The target is cysteine dioxygenase: MRAPDVTLNRQDGTPYLLRWHVIPRNKHFNIYLHKFLGSDDDRALHDHPWWFVSILLKGSYWEHRADGSRNLRKAPSIAFRRATVAHRVELVPLPIWSFEHDRWYEKPATTLIITGRVTRDWGFHCPNGWKHWRKFINHNGCGEK

The starting design is a 63-residue minibinder: MKFSASAQRVFYEIFRRHGMDIARSFYEAYKASEGSIAAARRFFRENGFSEKEIAEYIRILRQ

In silico complex, binder last:
């Protein structure tokens, strides 16, 4: 398998999401292969700039939703989400501590994502309101004390 | 020193029963002794672990 096209990193610089562009990126729709090596940032749920279909190919994860619930998704499964749906992915933890990174190791998961066109900016649902992703990343998350 | 699978199990159990601070202290003591069973037993006794729990952890560490 070739190197990922995009690597998203945790705050400490280690990768948590690998993305491959299955087709050349375009303005109509896209197909991404995702490998989760870590959970989404747990400070806030996020939404998306497009609707998407998520096909879980391998592994499992907890999907946290805005109502405070979380649901375990297990491979194989398929789900559709509107762009405005806020969520975050939490991988299933392993009882193995990483002393290098001060965290528990997590079991990886692989998804195939089919997206529509970009229709909005996306961001994070903080306790005091929605925050554009650039502000979240640049201003220490939700910005509270 | 590499932290063995057996030591990871003991670390997890100490974390679950006693919390992260004591679990980290075990890690540091065990690492400093290069994985000495005698040092681990001293650590557990010095920190007030029951003899039953000590025996359990020593058995796991020897695996």
């Amino acid at each position: 398998m070739r190197a990922p096209d995009v690597t998203l990193n945790r705050q400490d610089g280690t990768p948590y999401l690998l993305r491959w562009h299955v087709i050349p990126r375009n303005k109509h729709f896209n197909i991404y292969l995702h490998k989760f090596l870590g959970s989404d940032d747990d400070r806030a749920l996020h939404d998306h700039p497009w609707w998407f279909v998520s096909i879980l190919l391998k592994g499992s994860y907890w999907e946290h939703r805005a109502d405070g619930s979380r649901n375990l998704r297990k491979a194989p499964s398929i789900a559709f989400r509107r762009a405005t749906v806020a969520h975050r992915v939490e991988l299933v933890p392993l009882p193995i501590w990483s002393f290098e990174h001060d965290r528990w190791y997590e079991k990886p998961a692989t998804t195939l994502i089919i997206t529509g066109r970009v229709t909005r900016d996306w961001g994070f649902h903080c306790p005091n309101g929605w925050k554009h992703w650039r502000k979240f990343i640049n201003h220490n998350g939700c910005g509270e004390k | 020193m590499k932290f063995s699978a057996s030591a990871q199990r003991v670390f997890y159990e100490i974390f679950r029963r006693h919390g992260m601070d004591i679990a980290r202290s075990f890690y540091e003591a065990y690492k400093a002794s290069e994985g000495s069973i005698a040092a681990a037993r001293r650590f557990f006794r010095e920190n007030g672990f029951s003899e039953k729990e000590i025996a359990e952890y020593i058995r796991i560490l020897r695996q």

The site is a largely hydrophobic stretch of target loop comprising Pro93, Leu94, Pro95, Ile96, Trp97, Phe99, Asp102 and Trp104. The binder meets it with its first two helices and its N-terminal loop. Every residue numbered 93 or above is the target's, and all others named here are the binder's. Nothing here rests on measurement: structures and outcomes alike are predicted. Each variant is built on and compared with the reference, the best design so far.

The first variant is p.Met20Phe in helix 2, where methionine lies against Trp97. It comes out behind in the prediction, with no reliable placement on the target. A rigid ring may fit this setting less easily than a flexible chain.

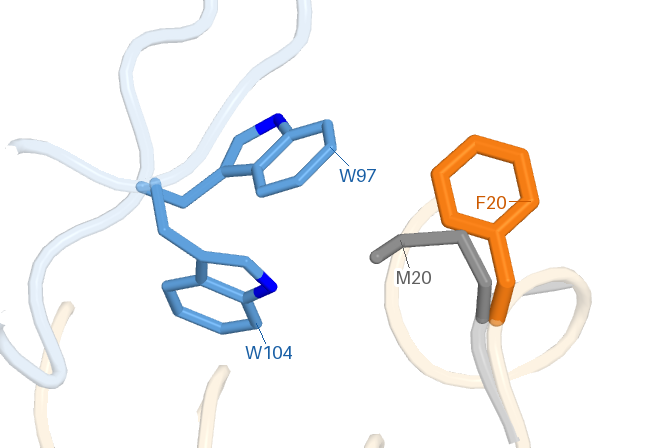
The p.Met20Phe replacement beside target Trp97 and Trp104, with the old side chain gray, the new one orange and target residues blue. In every panel, a dashed line is a polar contact in that particular model; only those that persist from model to model count as bonds in the text.

Next, p.Phe11Leu and p.Tyr27Phe alter two rings touching Phe99, the first of which also meets Trp97 and Trp104. The modelled interface deteriorates, and the binder's position becomes uncertain. Either the lost ring or the lost hydroxyl could be responsible.

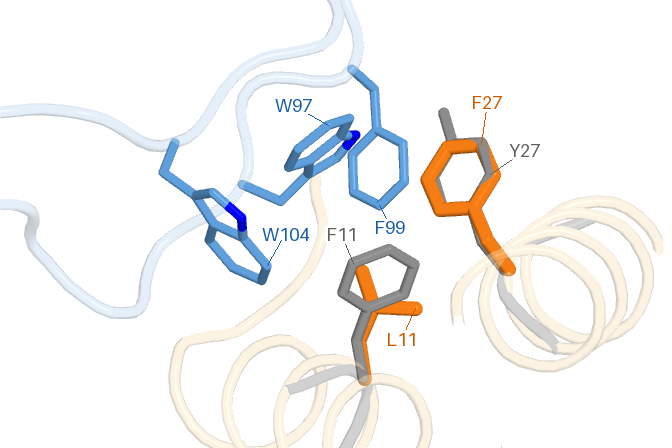
Binder p.Phe11Leu and p.Tyr27Phe with target Trp97, Phe99 and Trp104.

In helix 1, p.Gln8Arg replaces a glutamine that rests on Ile96 and hydrogen-bonds to the Trp97 backbone. This is predicted to boost binding greatly, and the variant becomes the reference. The binder shifts: Arg8 lies on Phe99, Phe15 reaches Pro95, and Met20 leaves Trp97. Tyr12 gives up Pro95 and Trp104 to meet Phe99 and take over the backbone hydrogen bond. Arginine's long, positively charged side chain suits an aromatic face, though the gain may come from the whole rearrangement.

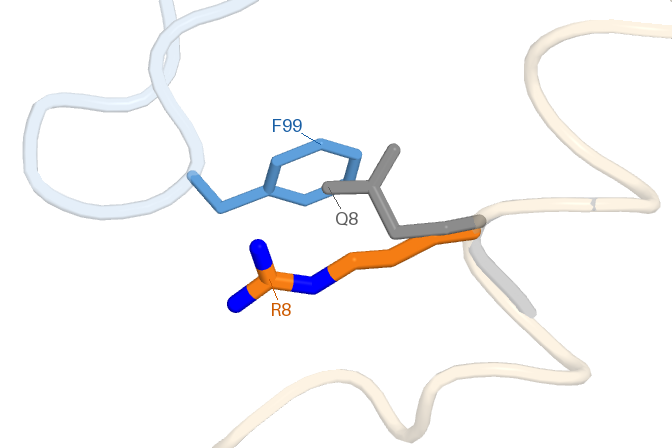
Binder p.Gln8Arg beside target Phe99.

Over in helix 3, p.Arg41Ile changes a residue with no persistent target contact. The variant is expected to be a much weaker binder, and it finds no dependable docking. The contacts do not explain this.

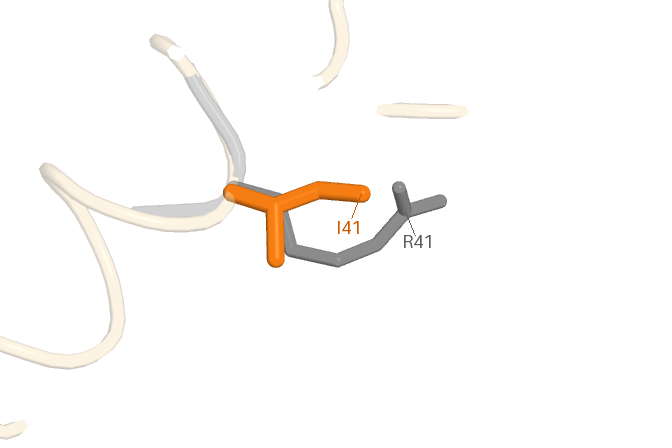
Binder p.Arg41Ile, with no target residue near enough to draw.

With p.Arg8Leu, the arginine lying on Phe99 becomes a shorter, uncharged residue. This is expected to reduce affinity sharply, and no clear binding mode emerges. Hydrophobicity alone seems insufficient here; reach, charge or both probably matter.

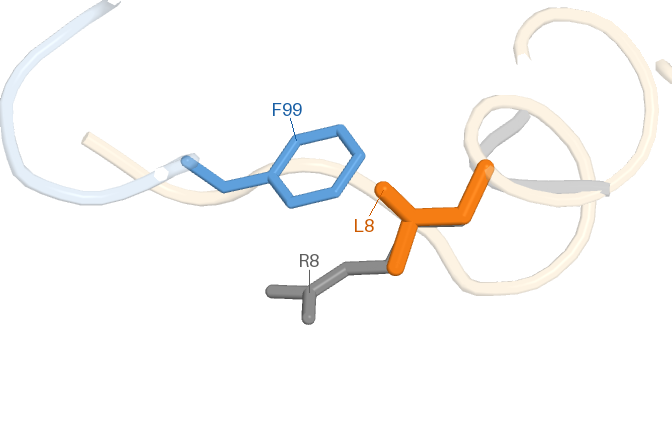
Binder p.Arg8Leu next to target Phe99.

The pair p.Arg8Tyr and p.Phe15Met changes that same arginine and the helix 1 ring touching Pro95 and Trp104. The variant comes out far behind in the prediction, its placement unresolved. Losing the arginine is a plausible cause, but the effects cannot be separated.

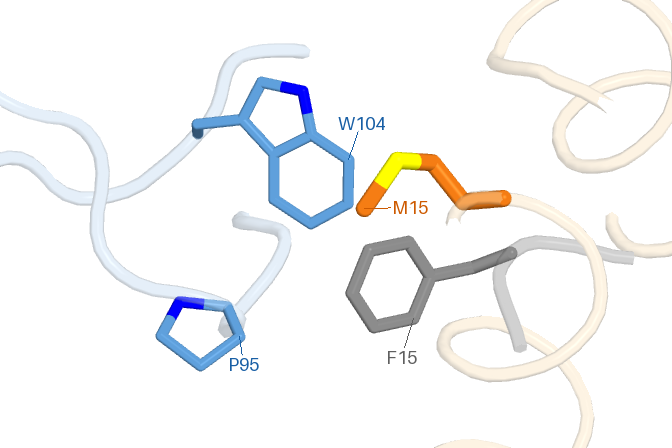
Binder p.Phe15Met with target Pro95 and Trp104.

Another variant combines p.His18Tyr, at a helix 1 position without lasting target contact, and p.Met20Phe, where methionine now touches Pro93 and Trp104. The modelled interface deteriorates badly. Without a trustworthy complex, I cannot assign this to either added ring.

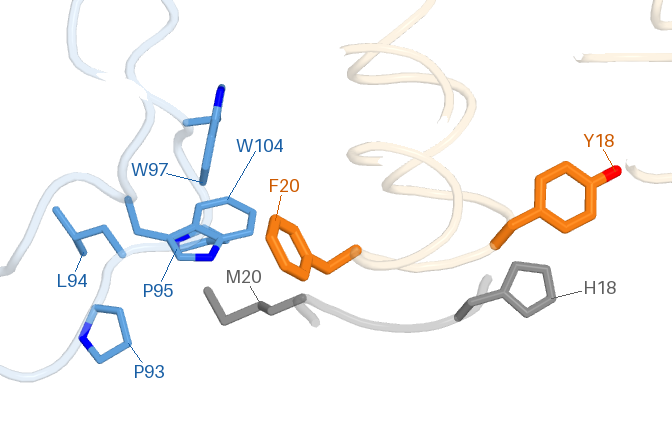
Binder p.Met20Phe and p.His18Tyr with target Pro93, Leu94, Pro95, Trp97 and Trp104.

The replacements p.Phe3Glu and p.Lys31Gln remove a loop ring resting on Phe99 and a helix 2 salt bridge to Asp102. They are predicted to diminish binding severely, leaving no settled arrangement. Both make the binder more negative, which may suit this hydrophobic loop and its aspartate poorly.

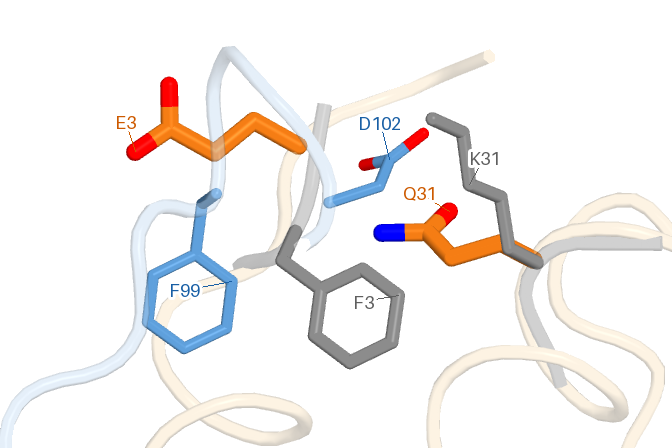
Binder p.Phe3Glu and p.Lys31Gln with target Phe99 and Asp102.

On its own, p.Lys31Asn replaces the lysine paired with Asp102. A weaker binder is expected. Asn31 makes no sustained contact, presumably because a short, neutral amide offers neither the reach nor the charge.

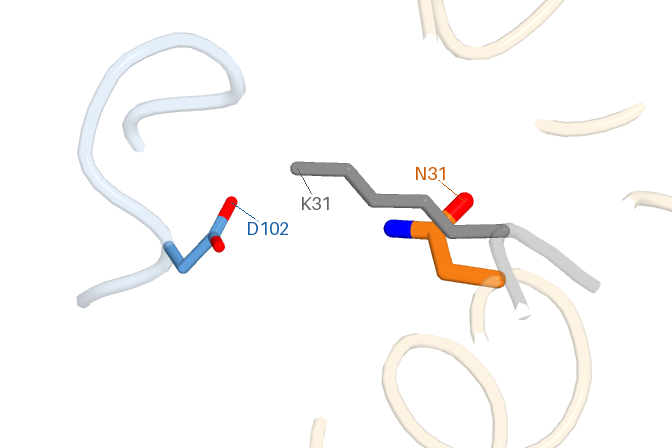
Binder p.Lys31Asn and target Asp102.

Next come p.Phe15Val, at the contact with Pro95 and Trp104, and p.Tyr27Glu. Tyr27 sits against Trp97, Phe99 and Asp102, hydrogen-bonding to Asp102 and the Phe99 backbone. The prediction puts this variant far behind, without a convincing docking. Stripping two rings and placing a carboxylate near Asp102 could both hurt.

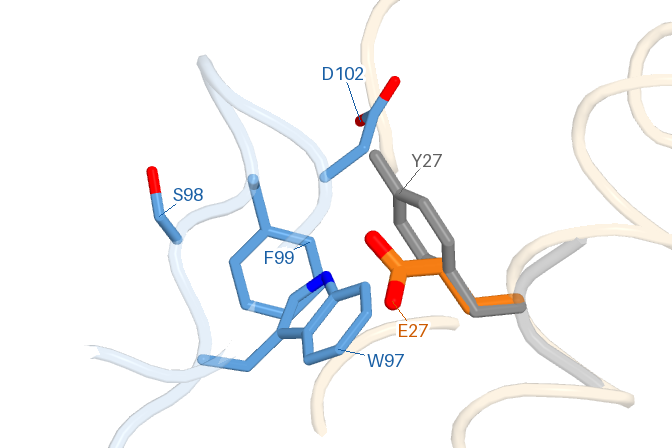
Binder p.Tyr27Glu among target Trp97, Ser98, Phe99 and Asp102.

Within helix 1, p.Arg8Tyr and p.Phe11Val change the arginine on Phe99 and the ring contacting Trp97, Phe99 and Trp104. Together they are expected to reduce affinity greatly. The complex is poorly defined; valine is probably too small to span those aromatics, although losing Arg8 might suffice.

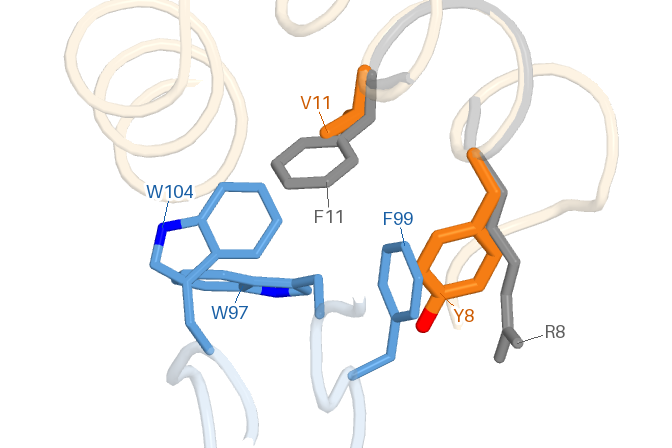
Binder p.Phe11Val and p.Arg8Tyr with target Trp97, Phe99 and Trp104.

The single replacement p.Phe11Tyr adds a hydroxyl to the ring among those same aromatics. The modelled interface deteriorates markedly, and the binder has no reliable position. This suggests a snug, nonpolar space with little tolerance for a polar group.

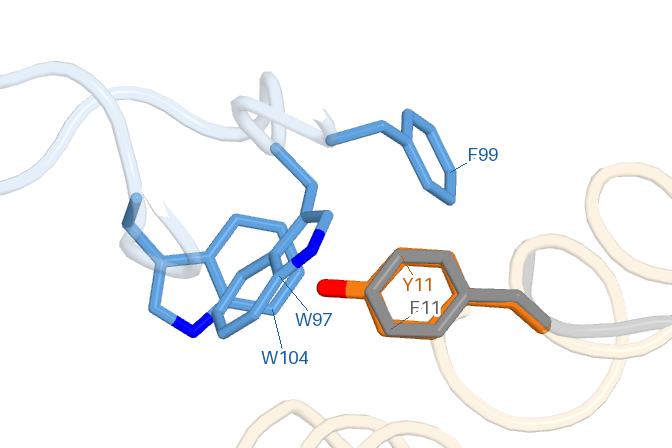
Binder p.Phe11Tyr among target Trp97, Phe99 and Trp104.

In helix 2, p.Met20Phe is paired with p.Glu28Arg; the methionine touches Pro93 and Trp104, while the glutamate has no regular target partner. This variant comes out ahead in the prediction, and both replacements enter the reference. Phe20 meets Trp97 and Trp104, and Arg28 and Arg24 form salt bridges to Asp102, while Tyr27 now bonds to that residue's backbone. Since earlier Phe20 variants fall behind, the charge reversal may supply the gain or help the ring fit, but neither replacement is isolated here.

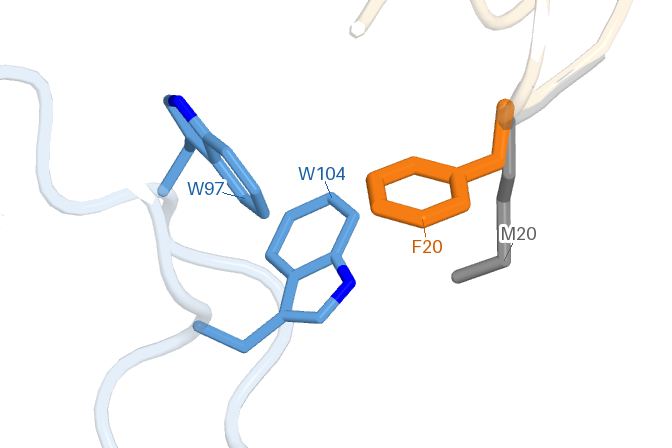
Binder p.Met20Phe with target Trp97 and Trp104.

With p.Phe11Lys and p.Tyr12Asn, two rings contacting Trp97 and Phe99 are replaced, including the tyrosine bonded to the Trp97 backbone. The pair is predicted to diminish binding heavily, and no credible complex forms in the model. Polar side chains probably cannot reproduce this aromatic packing.

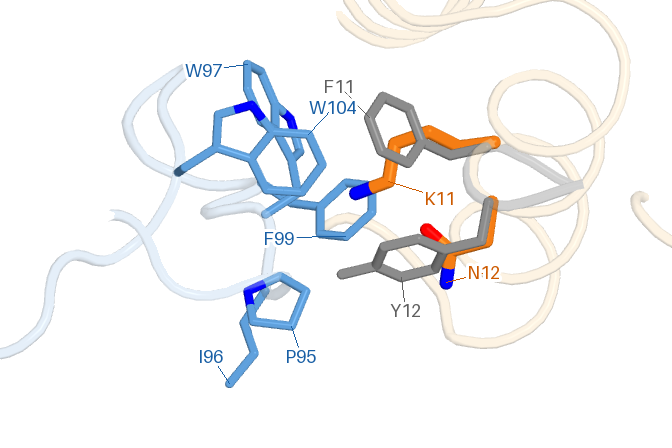
Binder p.Tyr12Asn and p.Phe11Lys with target Pro95, Ile96, Trp97, Phe99 and Trp104.

The combination of p.Phe3Leu and p.Arg28Asn alters the loop contact with Phe99 and a salt bridge to Asp102. Predicted binding is essentially unchanged, so the reference stays. Leu3 only grazes Phe99 and Asn28 loses its hold on the target, while Phe11, Phe15 and Phe20 pick up Trp104, Pro95 and Pro93, respectively. That repacking may compensate; neither original contact appears essential here.

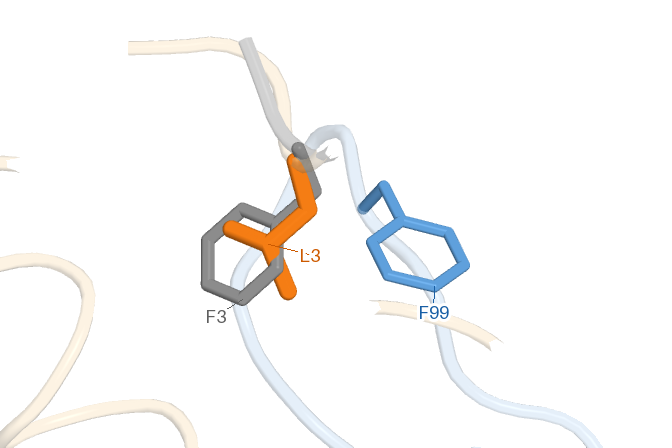
Binder p.Phe3Leu beside target Phe99.

By itself, p.Tyr27Phe removes the hydroxyl from a residue hydrogen-bonded to the backbones of Phe99 and Asp102. The variant comes out about level in the prediction and is not kept. Phe27 retains the packing against Trp97, Phe99 and Asp102 without those bonds, and the same repacking occurs nearby. The ring seems to matter most, which casts suspicion on Leu11 in the earlier pairing.

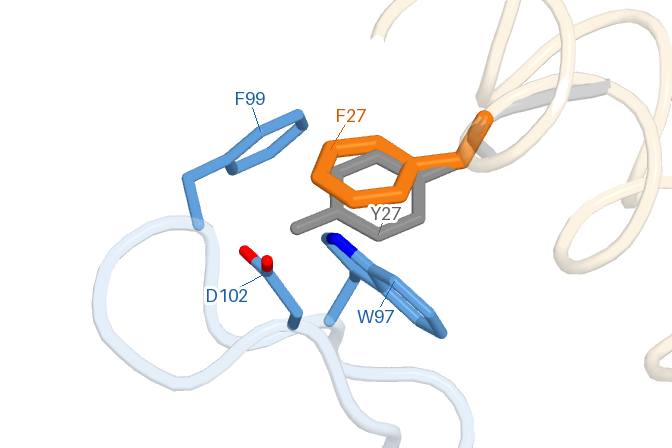
Binder p.Tyr27Phe with target Trp97, Phe99 and Asp102.

Next, p.Phe15Trp enlarges the ring on Trp104, and p.Lys31Ser shortens a lysine now bonded to the backbone of target Glu100. A far weaker binder is expected, and its placement is uncertain. Crowding at 15 and lost reach at 31 are both plausible causes.

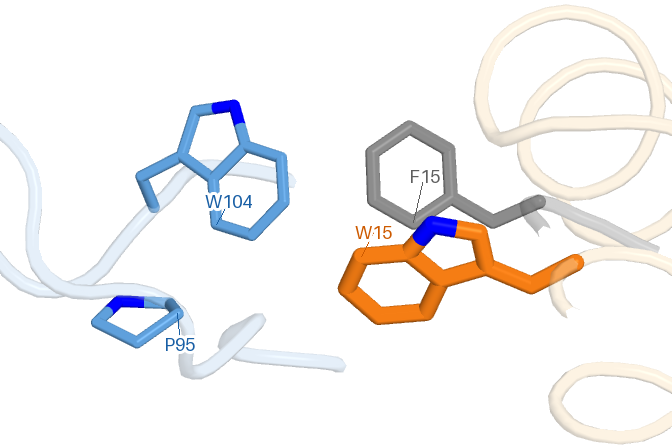
Binder p.Phe15Trp beside target Pro95 and Trp104.

The helix 1 replacements p.Arg8Lys and p.Phe15Leu change residues lying on Phe99 and Trp104, respectively. The modelled interface improves, and both are carried into the reference. Lys8 keeps Phe99, Leu15 touches Pro95 and Trp104, Phe11 regains Trp104, and Phe20 trades Trp97 for Pro93 and Leu94. Lysine preserves a long, positive side chain while leucine may let its neighbours settle, though the credit cannot be divided.

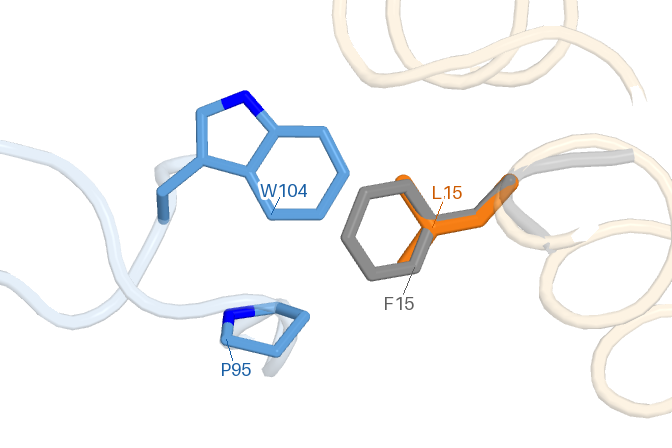
Binder p.Phe15Leu with target Pro95 and Trp104.

The replacement p.Phe20Leu trims a side chain spanning Pro93, Leu94, Pro95 and Trp104. It is expected to reduce affinity. Leu20 reaches only Pro93 and Trp104, and binder Ala23 loses contact with Trp104. In this arrangement, the broader ring apparently covers the loop better.

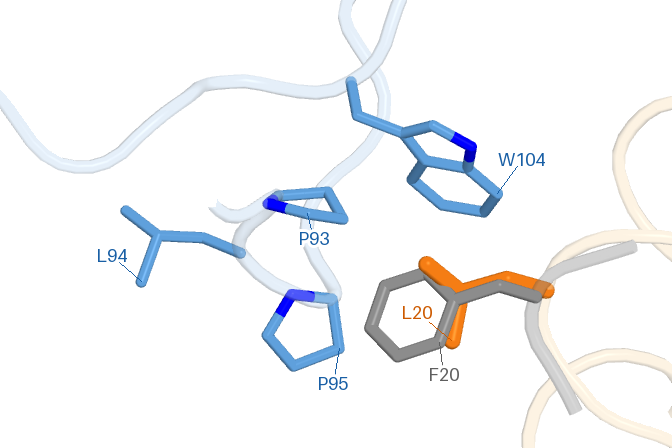
Binder p.Phe20Leu with target Pro93, Leu94, Pro95 and Trp104.

The best design overall carries p.Gln8Lys, p.Phe15Leu, p.Met20Phe and p.Glu28Arg. It comes out far ahead of the start in the prediction, with a confidently modelled interface.

Its sequence is: MKFSASAKRVFYEILRRHGFDIARSFYRAYKASEGSIAAARRFFRENGFSEKEIAEYIRILRQ

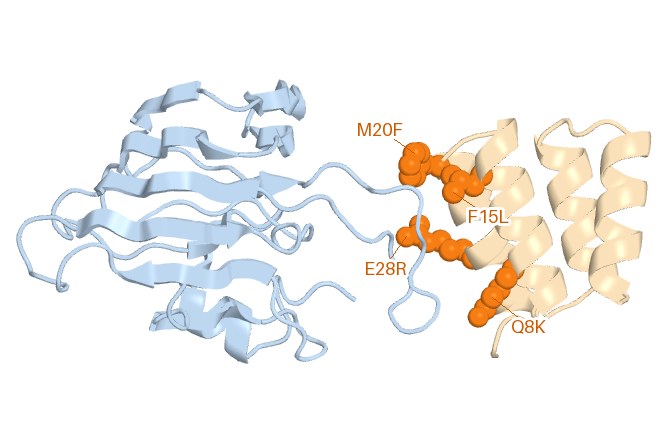
The whole final complex, with the target pale blue, the binder pale orange and side chains that differ from the start as orange spheres.

For this target, the predictions favor a hydrophobic, largely aromatic face against Trp97, Phe99 and Trp104, bordered by positive charge. On the binder, that means phenylalanine at 11, Tyr12 bonded to the Trp97 backbone, and a ring at 27 whose hydroxyl is optional. Position 8 does best with arginine or lysine against Phe99. Leu15 and Phe20 cover the region around Pro95 and Trp104, with Ala23 alongside, although the ring at 20 is favored only in the later setting. Lys31 supplies the salt bridge to Asp102, whereas Phe3 and Arg28 appear more negotiable.

The predictions argue against a hydroxyl at 11, leucine at 8, a short neutral residue at 31, and isoleucine at 41 despite that position's lack of target contact. Less certainly, because the evidence comes from paired replacements, they also disfavor small or charged residues at 11, tryptophan at 15, and acidic side chains at 3 or 27.